Student: The target is a glutaredoxin family protein from Bacillaceae: MNIVVYSHSNCIYCNHQKQWMEENNIEFQEKDIKNDQESYMEFLKIKAPGTPFTIIKTKKTEHQIIGFNKEQLTKLLLQPNRMEQ

The starting antibody Fv is: VH: DVQLQESGPSLVKPSQTLSLTCSVTGDSSSVKKLSWIRKFPGNRLEYMGYVLISGDTNYNPSLKSRISITRDTSKNQYYLDLNSVTTEDTATYYCANGTLDYWGQGTLVTVSA VL: DIVLTQSPATLSVTPGNSVSLSCRASQSVGNWLHWYQQKSHESPRLLIKFASTRLSGIPSRFSGSGSGTDFTLSINSVETEDFGMYFCQQRINQNPTFGGGTKLEIK

Predicted starting complex, target first:
Amino acid sequence: MNIVVYSHSNCIYCNHQKQWMEENNIEFQEKDIKNDQESYMEFLKIKAPGTPFTIIKTKKTEHQIIGFNKEQLTKLLLQPNRMEQ
Amino acid sequence: DVQLQESGPSLVKPSQTLSLTCSVTGDSSSVKKLSWIRKFPGNRLEYMGYVLISGDTNYNPSLKSRISITRDTSKNQYYLDLNSVTTEDTATYYCANGTLDYWGQGTLVTVSA
Amino acid sequence: DIVLTQSPATLSVTPGNSVSLSCRASQSVGNWLHWYQQKSHESPRLLIKFASTRLSGIPSRFSGSGSGTDFTLSINSVETEDFGMYFCQQRINQNPTFGGGTKLEIK
Repeated sequence: MNIVVYSHSNCIYCNHQKQWMEENNIEFQEKDIKNDQESYMEFLKIKAPGTPFTIIKTKKTEHQIIGFNKEQLTKLLLQPNRMEQ
Repeated sequence: DVQLQESGPSLVKPSQTLSLTCSVTGDSSSVKKLSWIRKFPGNRLEYMGYVLISGDTNYNPSLKSRISITRDTSKNQYYLDLNSVTTEDTATYYCANGTLDYWGQGTLVTVSA
Repeated sequence: DIVLTQSPATLSVTPGNSVSLSCRASQSVGNWLHWYQQKSHESPRLLIKFASTRLSGIPSRFSGSGSGTDFTLSINSVETEDFGMYFCQQRINQNPTFGGGTKLEIK
């Protein structure tokens, strides 16, 4: 399972989501759209509507989460069947 | 509990590559991000970068041209390579987990002709 | 880089007295400010995470406060084992930085 979060440090909900993920022992790759040009170009290409924007890839599926949606992140990452497939 | 331990040479010549290993024992599955930090003479701490269990990395911009952090999942070992060292790279080097609450004991590396 | 400025550089205190250590950030770090203790010949020890959350096993005489740019580590009734270096650290972004430290020493 591969988790990518597009974010920047001035984004309050980004900072809340990252803290929540850390407290739940969820590893992720952060892509800083303010300080990394490659990450910004990726963000534009995927037409993300804003930050935080989370992409969760498993072997079988891809999920895109708009904003800090704790309910959806919990279902995908913390439910009994959250193991990588 | 998880234990981290740095190993490698204590003396490196200028222009060479500094290579260190971090060995993780105990609850090694709890380490999902491995960080390297160094402490210079005079007590200044510098975060160097990390590697995720996936192999993805992120490096301090000041070191990005010279640093490589890698891992061997079968050995629970993580590696730091710092190329083209100078005497200014003399420091105590630490490995730590991603939240920086578990640290190795540190290893002093002196860069001297 | 986000610069963390710690003051004072050295703080001399008689055991039993209380102290406050300051950390100031060059830009907002929200609550992503963490406090470490480092004694001679030891690795850094995390005391407080996210400005005010004390780690398990850390004595209740340690507390943290603040948000944004101004942060304080308080030690009520300093004990002899508390002497050493104290560092603040931010990791709101992918370039974590540390403050220059405050040395807590016996008066």

Where do they meet?

Tutor: VL faces a target helix carrying Asn15, Lys18, Gln19 and Glu22, and also reaches Ser9 and Glu30. VH lies against Glu27 in a loop and Gln29 in the following strand. Numbering is sequential along each chain; antibody residues are marked VH or VL, and the rest are the target's. Every structure and binding effect here comes from computation, not experiment.

Student: Is asparagine in place of VH Asp56, in CDR-H2, a gain, a loss or neutral?

Tutor: Neutral, by prediction. Both side chains rest against Gln29. The amide adds a hydrogen bond to it, with no evident benefit, so the starting antibody remains our working design.

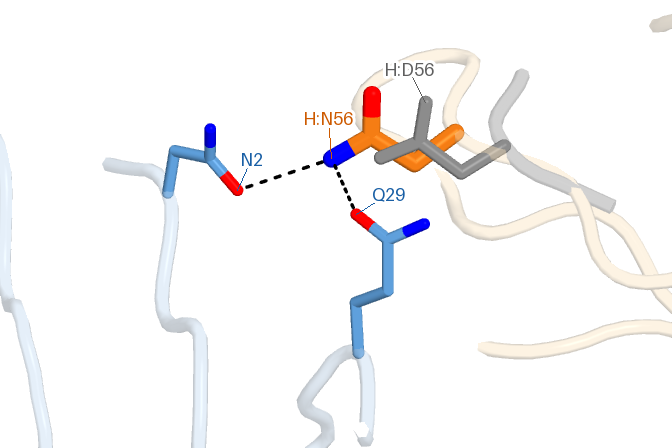
VH Asp56 to asparagine near target Asn2 and Gln29, with the old side chain gray, the new one orange and target residues blue. Only one of the repeated predictions is pictured each time, with dashes for its possible hydrogen bonds; the text goes by what most predictions agree on, which may be fewer bonds.

Student: Is a mutant with isoleucine in place of VH Leu52, histidine in place of VH Thr57 and isoleucine in place of VL Arg91 worse than the working design?

Tutor: Yes, it is predicted to be far worse. VH Leu52 lies against Glu27 and Gln29, VH Thr57 grazes Gln29, and VL Arg91, in CDR-L3, forms a salt bridge with Glu22. Isoleucine cannot supply that charge, but the mutant has no reliable modelled placement, and blame cannot be divided.

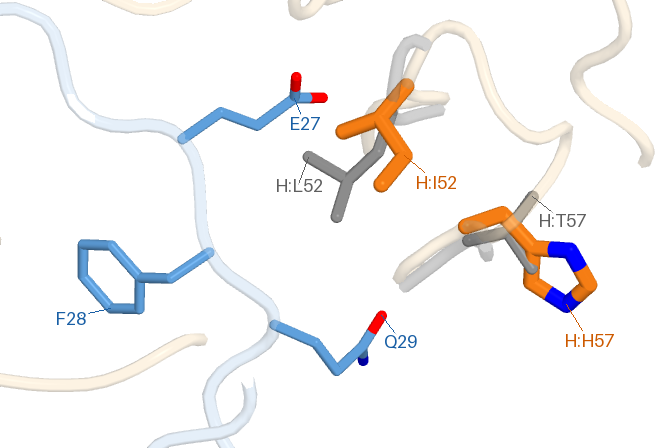
VH Leu52 to isoleucine and VH Thr57 to histidine, overlaid on the earlier pose by target Glu27, Phe28 and Gln29.

Student: Are tryptophan in place of VH Ser54, glycine in place of VH Asp56 and arginine in place of VH Thr99 likely to be harmful together?

Tutor: No, the prediction is beneficial, and all three enter the working design. Where serine only brushed Glu27, the broad ring covers Met1, Asn2 and Ile3 and hydrogen-bonds to Asn2. Glycine gives up most contact with Gln29. The arginine, in CDR-H3, keeps threonine's contact with Glu22, adding a hydrogen bond to Asn25 and a salt bridge to Glu27. VH Lys33 also engages Glu27 and the Phe28 backbone. Positive charge plausibly suits this acidic patch, though no single replacement can take the credit.

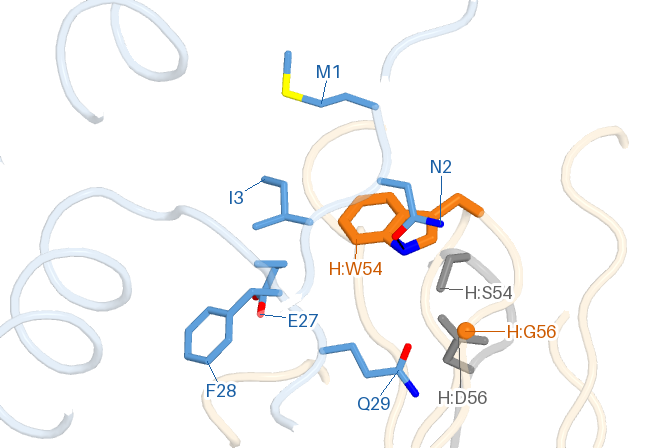
VH Ser54 to tryptophan and VH Asp56 to glycine, with target Met1 to Ile3 and Glu27 to Gln29.

Student: I only have budget for improvements. Does tryptophan in place of VH Thr57 qualify?

Tutor: It qualifies; predicted binding goes up, and we keep it. Either residue bonds to Gln29 through its backbone, while VL Gln94 stops resting on Glu30. These contacts don't explain the gain.

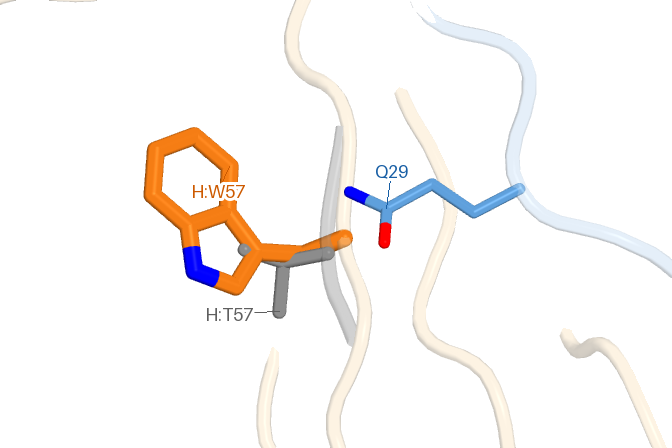
VH Thr57 to tryptophan beside target Gln29.

Student: How would you label proline in place of VH Leu52?

Tutor: A predicted loss. Leucine now lies against Phe28 and Gln29, whereas proline makes no lasting contact. VH Lys33 also loses its salt bridge to Glu27, although VH Arg99 gains backbone partners. Proline's short, rigid ring probably cannot fill leucine's space.

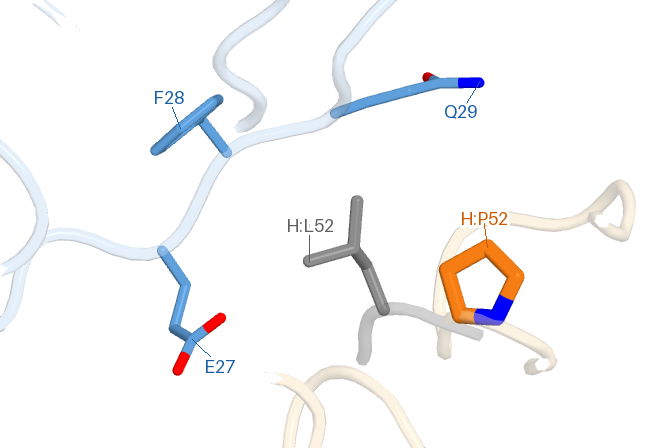
VH Leu52 to proline near target Glu27, Phe28 and Gln29.

Student: Does asparagine in place of VL Gln94 bind worse than the working design?

Tutor: No, it is predicted to bind better, and it is carried forward. Glutamine rests on Asp32; asparagine sits against Glu30 and hydrogen-bonds to its backbone, while VH Leu52 regains Glu27. Being one carbon shorter may put the amide at a better distance from the strand.

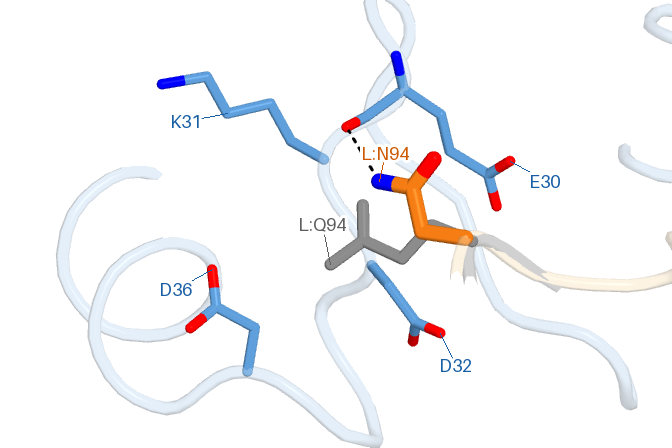
VL Gln94 to asparagine with target Glu30, Lys31, Asp32 and Asp36.

Student: Is threonine in place of VH Ser28 likely to hurt?

Tutor: No, it is expected to be neutral. Neither residue at this CDR-H1 position has a stable contact with the target, so serine stays.

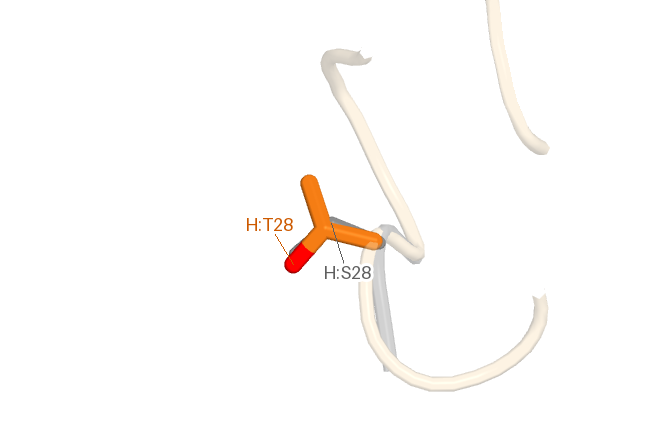
VH Ser28 to threonine, with no target residue near enough to draw.

Student: Do threonine in place of VH Tyr50 and isoleucine in place of VL Asn93 earn a place in my budget?

Tutor: They don't; predicted binding falls sharply. Tyrosine hydrogen-bonds to the Glu30 backbone, which threonine seems too short to reach. VL Asn93 only skims Ser9, Asp32 and other polar residues, as does isoleucine. The lost bond is a plausible cause, but the pair is not separated.

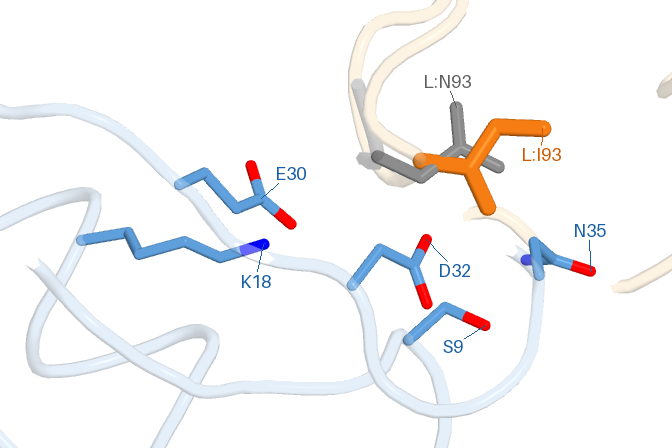
VL Asn93 to isoleucine among target Ser9, Lys18, Glu30, Asp32 and Asn35.

Student: Gain, loss or neutral for asparagine in place of VL Arg91?

Tutor: A computed loss. The salt bridge to Glu22 disappears with nothing in its place, and neighbouring VL Ile92 leaves Asn15. A short, neutral amide apparently cannot stand in for a long, positive side chain here.

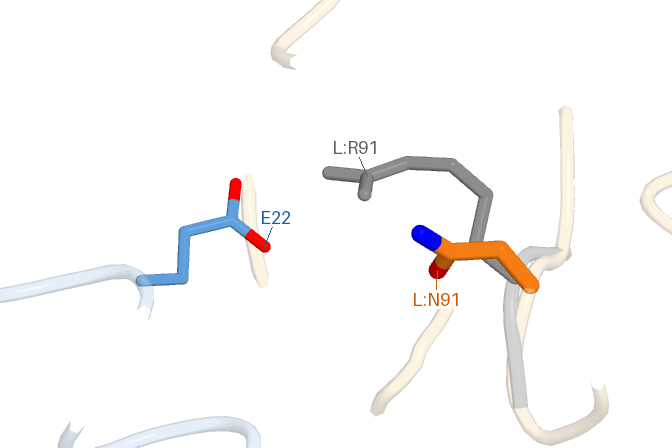
VL Arg91 to asparagine opposite target Glu22.

Student: Is leucine in place of VL Ile92 worse than the working design?

Tutor: No, they are predicted to be equivalent, and isoleucine stays. Both nestle against Ser9 and Asn15 and bond to Lys18 through their backbone, so the branching seems to matter little.

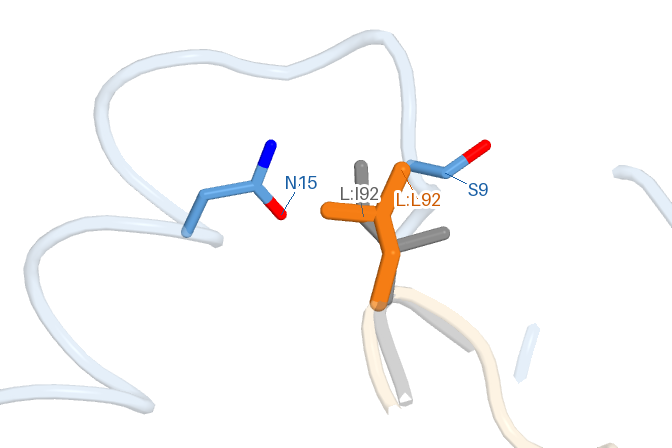
VL Ile92 to leucine beside target Ser9 and Asn15.

Student: Would valine in place of both VH Gly98 and VL Phe50 be harmful?

Tutor: Yes, likely harmful in the prediction. The phenyl ring, in CDR-L2, lies across Gln19 and Glu22, and the glycine just grazes Glu27; neither valine holds a contact. VH Lys32 and VH Leu52 also leave Glu27, though VH Lys64 gains a salt bridge to Asp36. Lost cover on the helix or added bulk in CDR-H3 could be responsible.

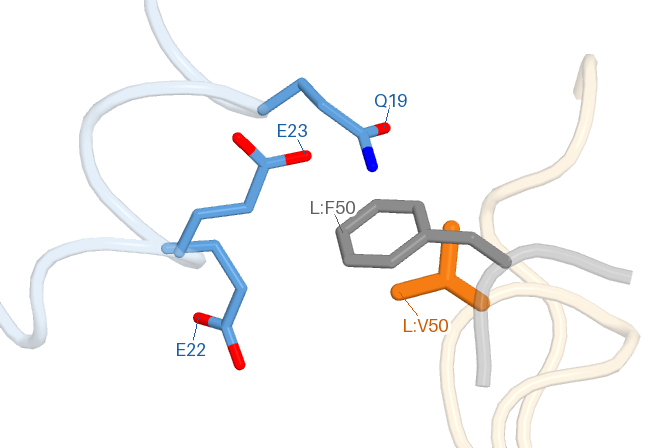
VL Phe50 to valine by target Gln19, Glu22 and Glu23.

Student: Does methionine in place of VH Trp54 make my list of improvements?

Tutor: It doesn't; modelled binding goes down. Tryptophan spans Met1, Asn2, Ile3 and Glu27, while methionine holds only Met1. A flexible hydrophobic chain seems a poor substitute for a broad, flat ring.

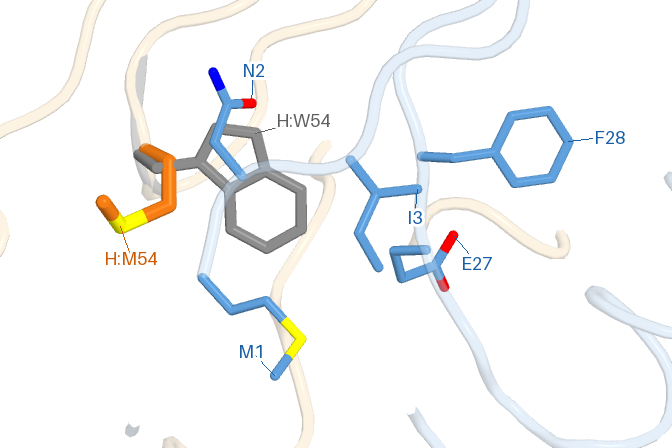
VH Trp54 to methionine with target Met1 to Ile3, Glu27 and Phe28.

Student: What label goes on arginine in place of VH Ile53 with threonine in place of VL Asn93?

Tutor: A predicted gain, and both join the working design. Neither isoleucine nor arginine keeps a contact at this stage, and threonine only brushes Ser9, shedding asparagine's other glancing contacts. Meanwhile VH Trp54 shifts from Met1 onto Val4 and Gln29. The benefit may be indirect, and I can't assign it to either replacement.

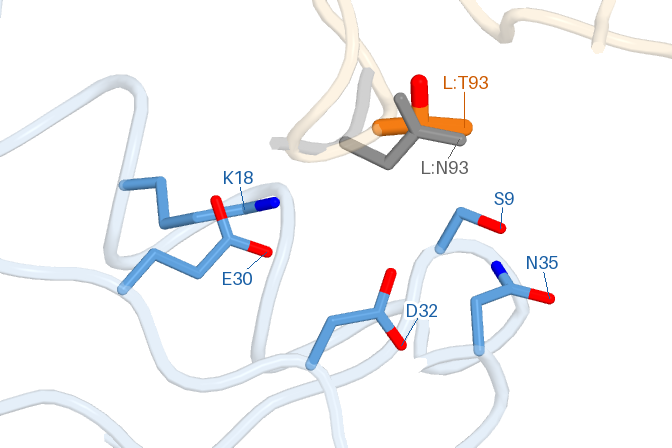
VL Asn93 to threonine among target Ser9, Lys18, Glu30, Asp32 and Asn35.

Student: Is the mutant with alanine in place of VH Gly56 and aspartate in place of VL Asn31 the weaker binder?

Tutor: Yes, far weaker by prediction. Alanine presses on Gln29, which glycine hardly meets, and VH Trp54 moves off Val4 and Gln29 toward Glu27 and Phe28. In CDR-L1, aspartate loses asparagine's hydrogen bond to Gln19 and puts negative charge near an acidic helix. Either change could do the damage.

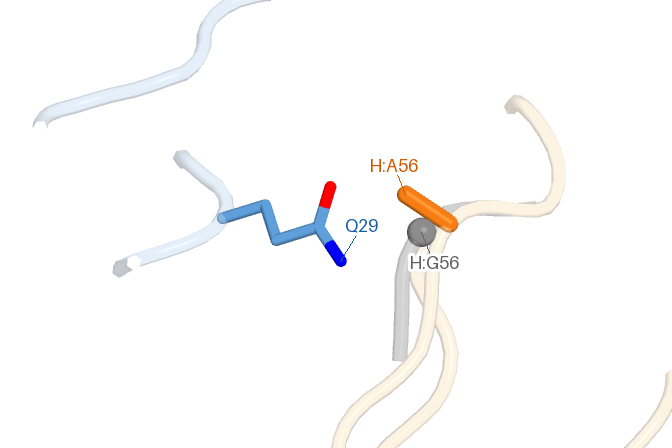
VH Gly56 to alanine beside target Gln29.

Student: Is harm likely from leucine in place of VH Trp54, asparagine in place of VH Trp57 and tyrosine in place of VL Arg91?

Tutor: Yes, the predicted harm is large. Leucine touches Met1 instead of Asn2, Val4 and Gln29, and tyrosine forfeits the Glu22 salt bridge. Asparagine preserves the backbone bond to Gln29. The first two losses echo the single mutants at those positions, though their shares are unknown.

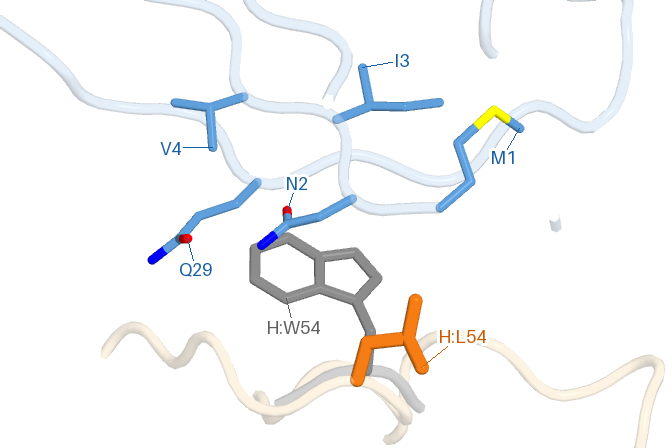
VH Trp54 to leucine with target Met1 to Val4 and Gln29.

Student: Is asparagine in place of VH Trp54 worth my budget?

Tutor: No; expected binding drops. The ring's hold on Asn2, Val4 and Gln29 gives way to faint contact with Met1, Asn2 and Ile3, and VH Leu52 leaves Glu27. With methionine also falling short, size and shape probably matter more than polarity alone.

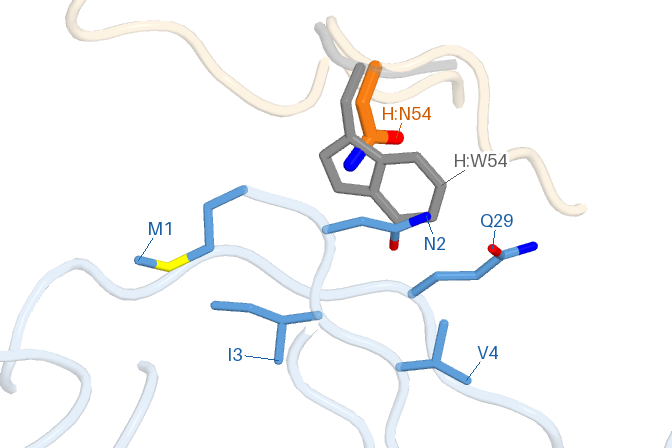
VH Trp54 to asparagine with target Met1 to Val4 and Gln29.

Student: How do you class aspartate in place of VH Leu52, serine in place of VH Gly98 and asparagine in place of VL Phe50?

Tutor: As a large predicted loss. Leucine covers Glu27 to Gln29, phenylalanine covers Gln19 and Glu22, and glycine skims Glu27. The mutant yields no dependable arrangement, so its contacts are unknown. Removing two nonpolar surfaces and putting an acid near Glu27 could each contribute.

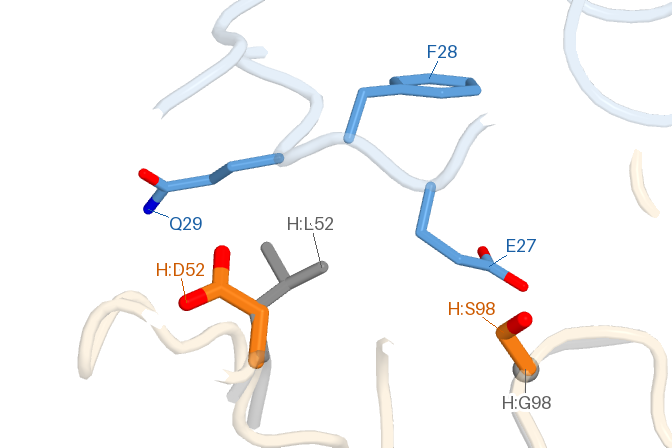
VH Leu52 to aspartate and VH Gly98 to serine, overlaid on the earlier pose by target Glu27, Phe28 and Gln29.

Student: Are serine in place of VH Trp54 and glutamine in place of VL Asn94 worse than the working design?

Tutor: Yes, much worse in the model. Serine retains only Asn2 of the ring's partners. Glutamine still touches Glu30 but moves its hydrogen bond to the Asp32 backbone. Both restore starting residues, and the result fits the earlier preferences for tryptophan and asparagine.

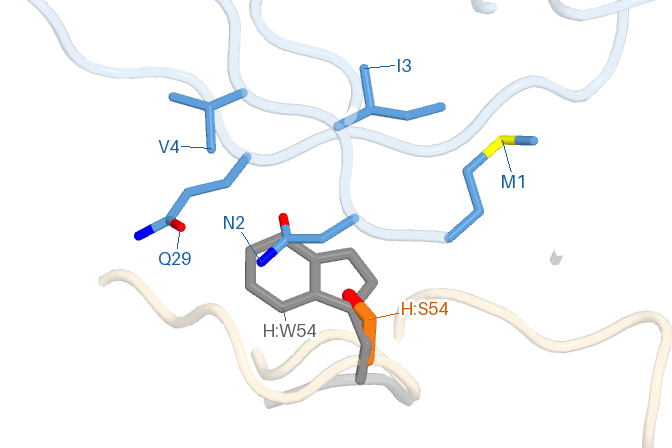
VH Trp54 to serine with target Met1 to Val4 and Gln29.

Student: Which design comes out best overall?

Tutor: The one with VH Arg53, Trp54, Gly56, Trp57 and Arg99, plus VL Thr93 and Asn94. It is predicted to bind far better than the start, with a confidently modelled interface: VH: DVQLQESGPSLVKPSQTLSLTCSVTGDSSSVKKLSWIRKFPGNRLEYMGYVLRWGGWNYNPSLKSRISITRDTSKNQYYLDLNSVTTEDTATYYCANGRLDYWGQGTLVTVSA VL: DIVLTQSPATLSVTPGNSVSLSCRASQSVGNWLHWYQQKSHESPRLLIKFASTRLSGIPSRFSGSGSGTDFTLSINSVETEDFGMYFCQQRITNNPTFGGGTKLEIK

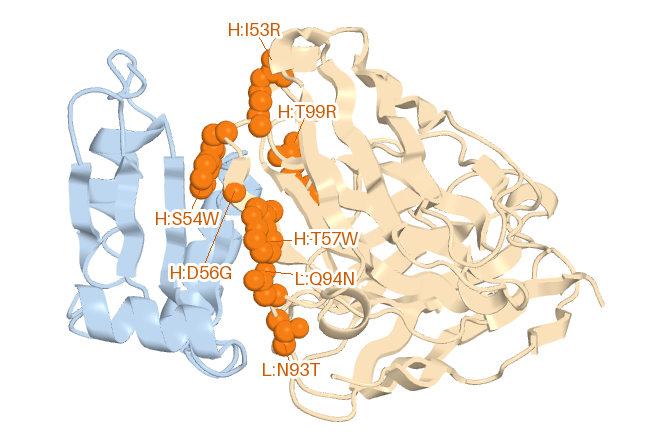
The final complex, with the target pale blue, the antibody pale orange and side chains changed from the start as orange spheres.

Student: So what does this target want from a binder?

Tutor: The predictions favor positive side chains at its acidic residues: VL Arg91 at Glu22 and, on less direct evidence, VH Lys33 and VH Arg99 at Glu27. They favor a broad aromatic ring at VH 54 over Asn2, Val4 and Gln29, leucine at VH 52 along Glu27 to Gln29, and a short amide at VL 94 for the Glu30 backbone. Tryptophan at VH 57 helps for unclear reasons, and VL 92 accepts isoleucine or leucine.

VH Tyr50 at Glu30, and VL Phe50 and VL Asn31 at Gln19, look worth keeping, though they change only in combinations. Avoid shrinking VH Trp54, removing the charge of VL Arg91 or putting proline at VH 52, and be wary of new acids facing this already acidic surface.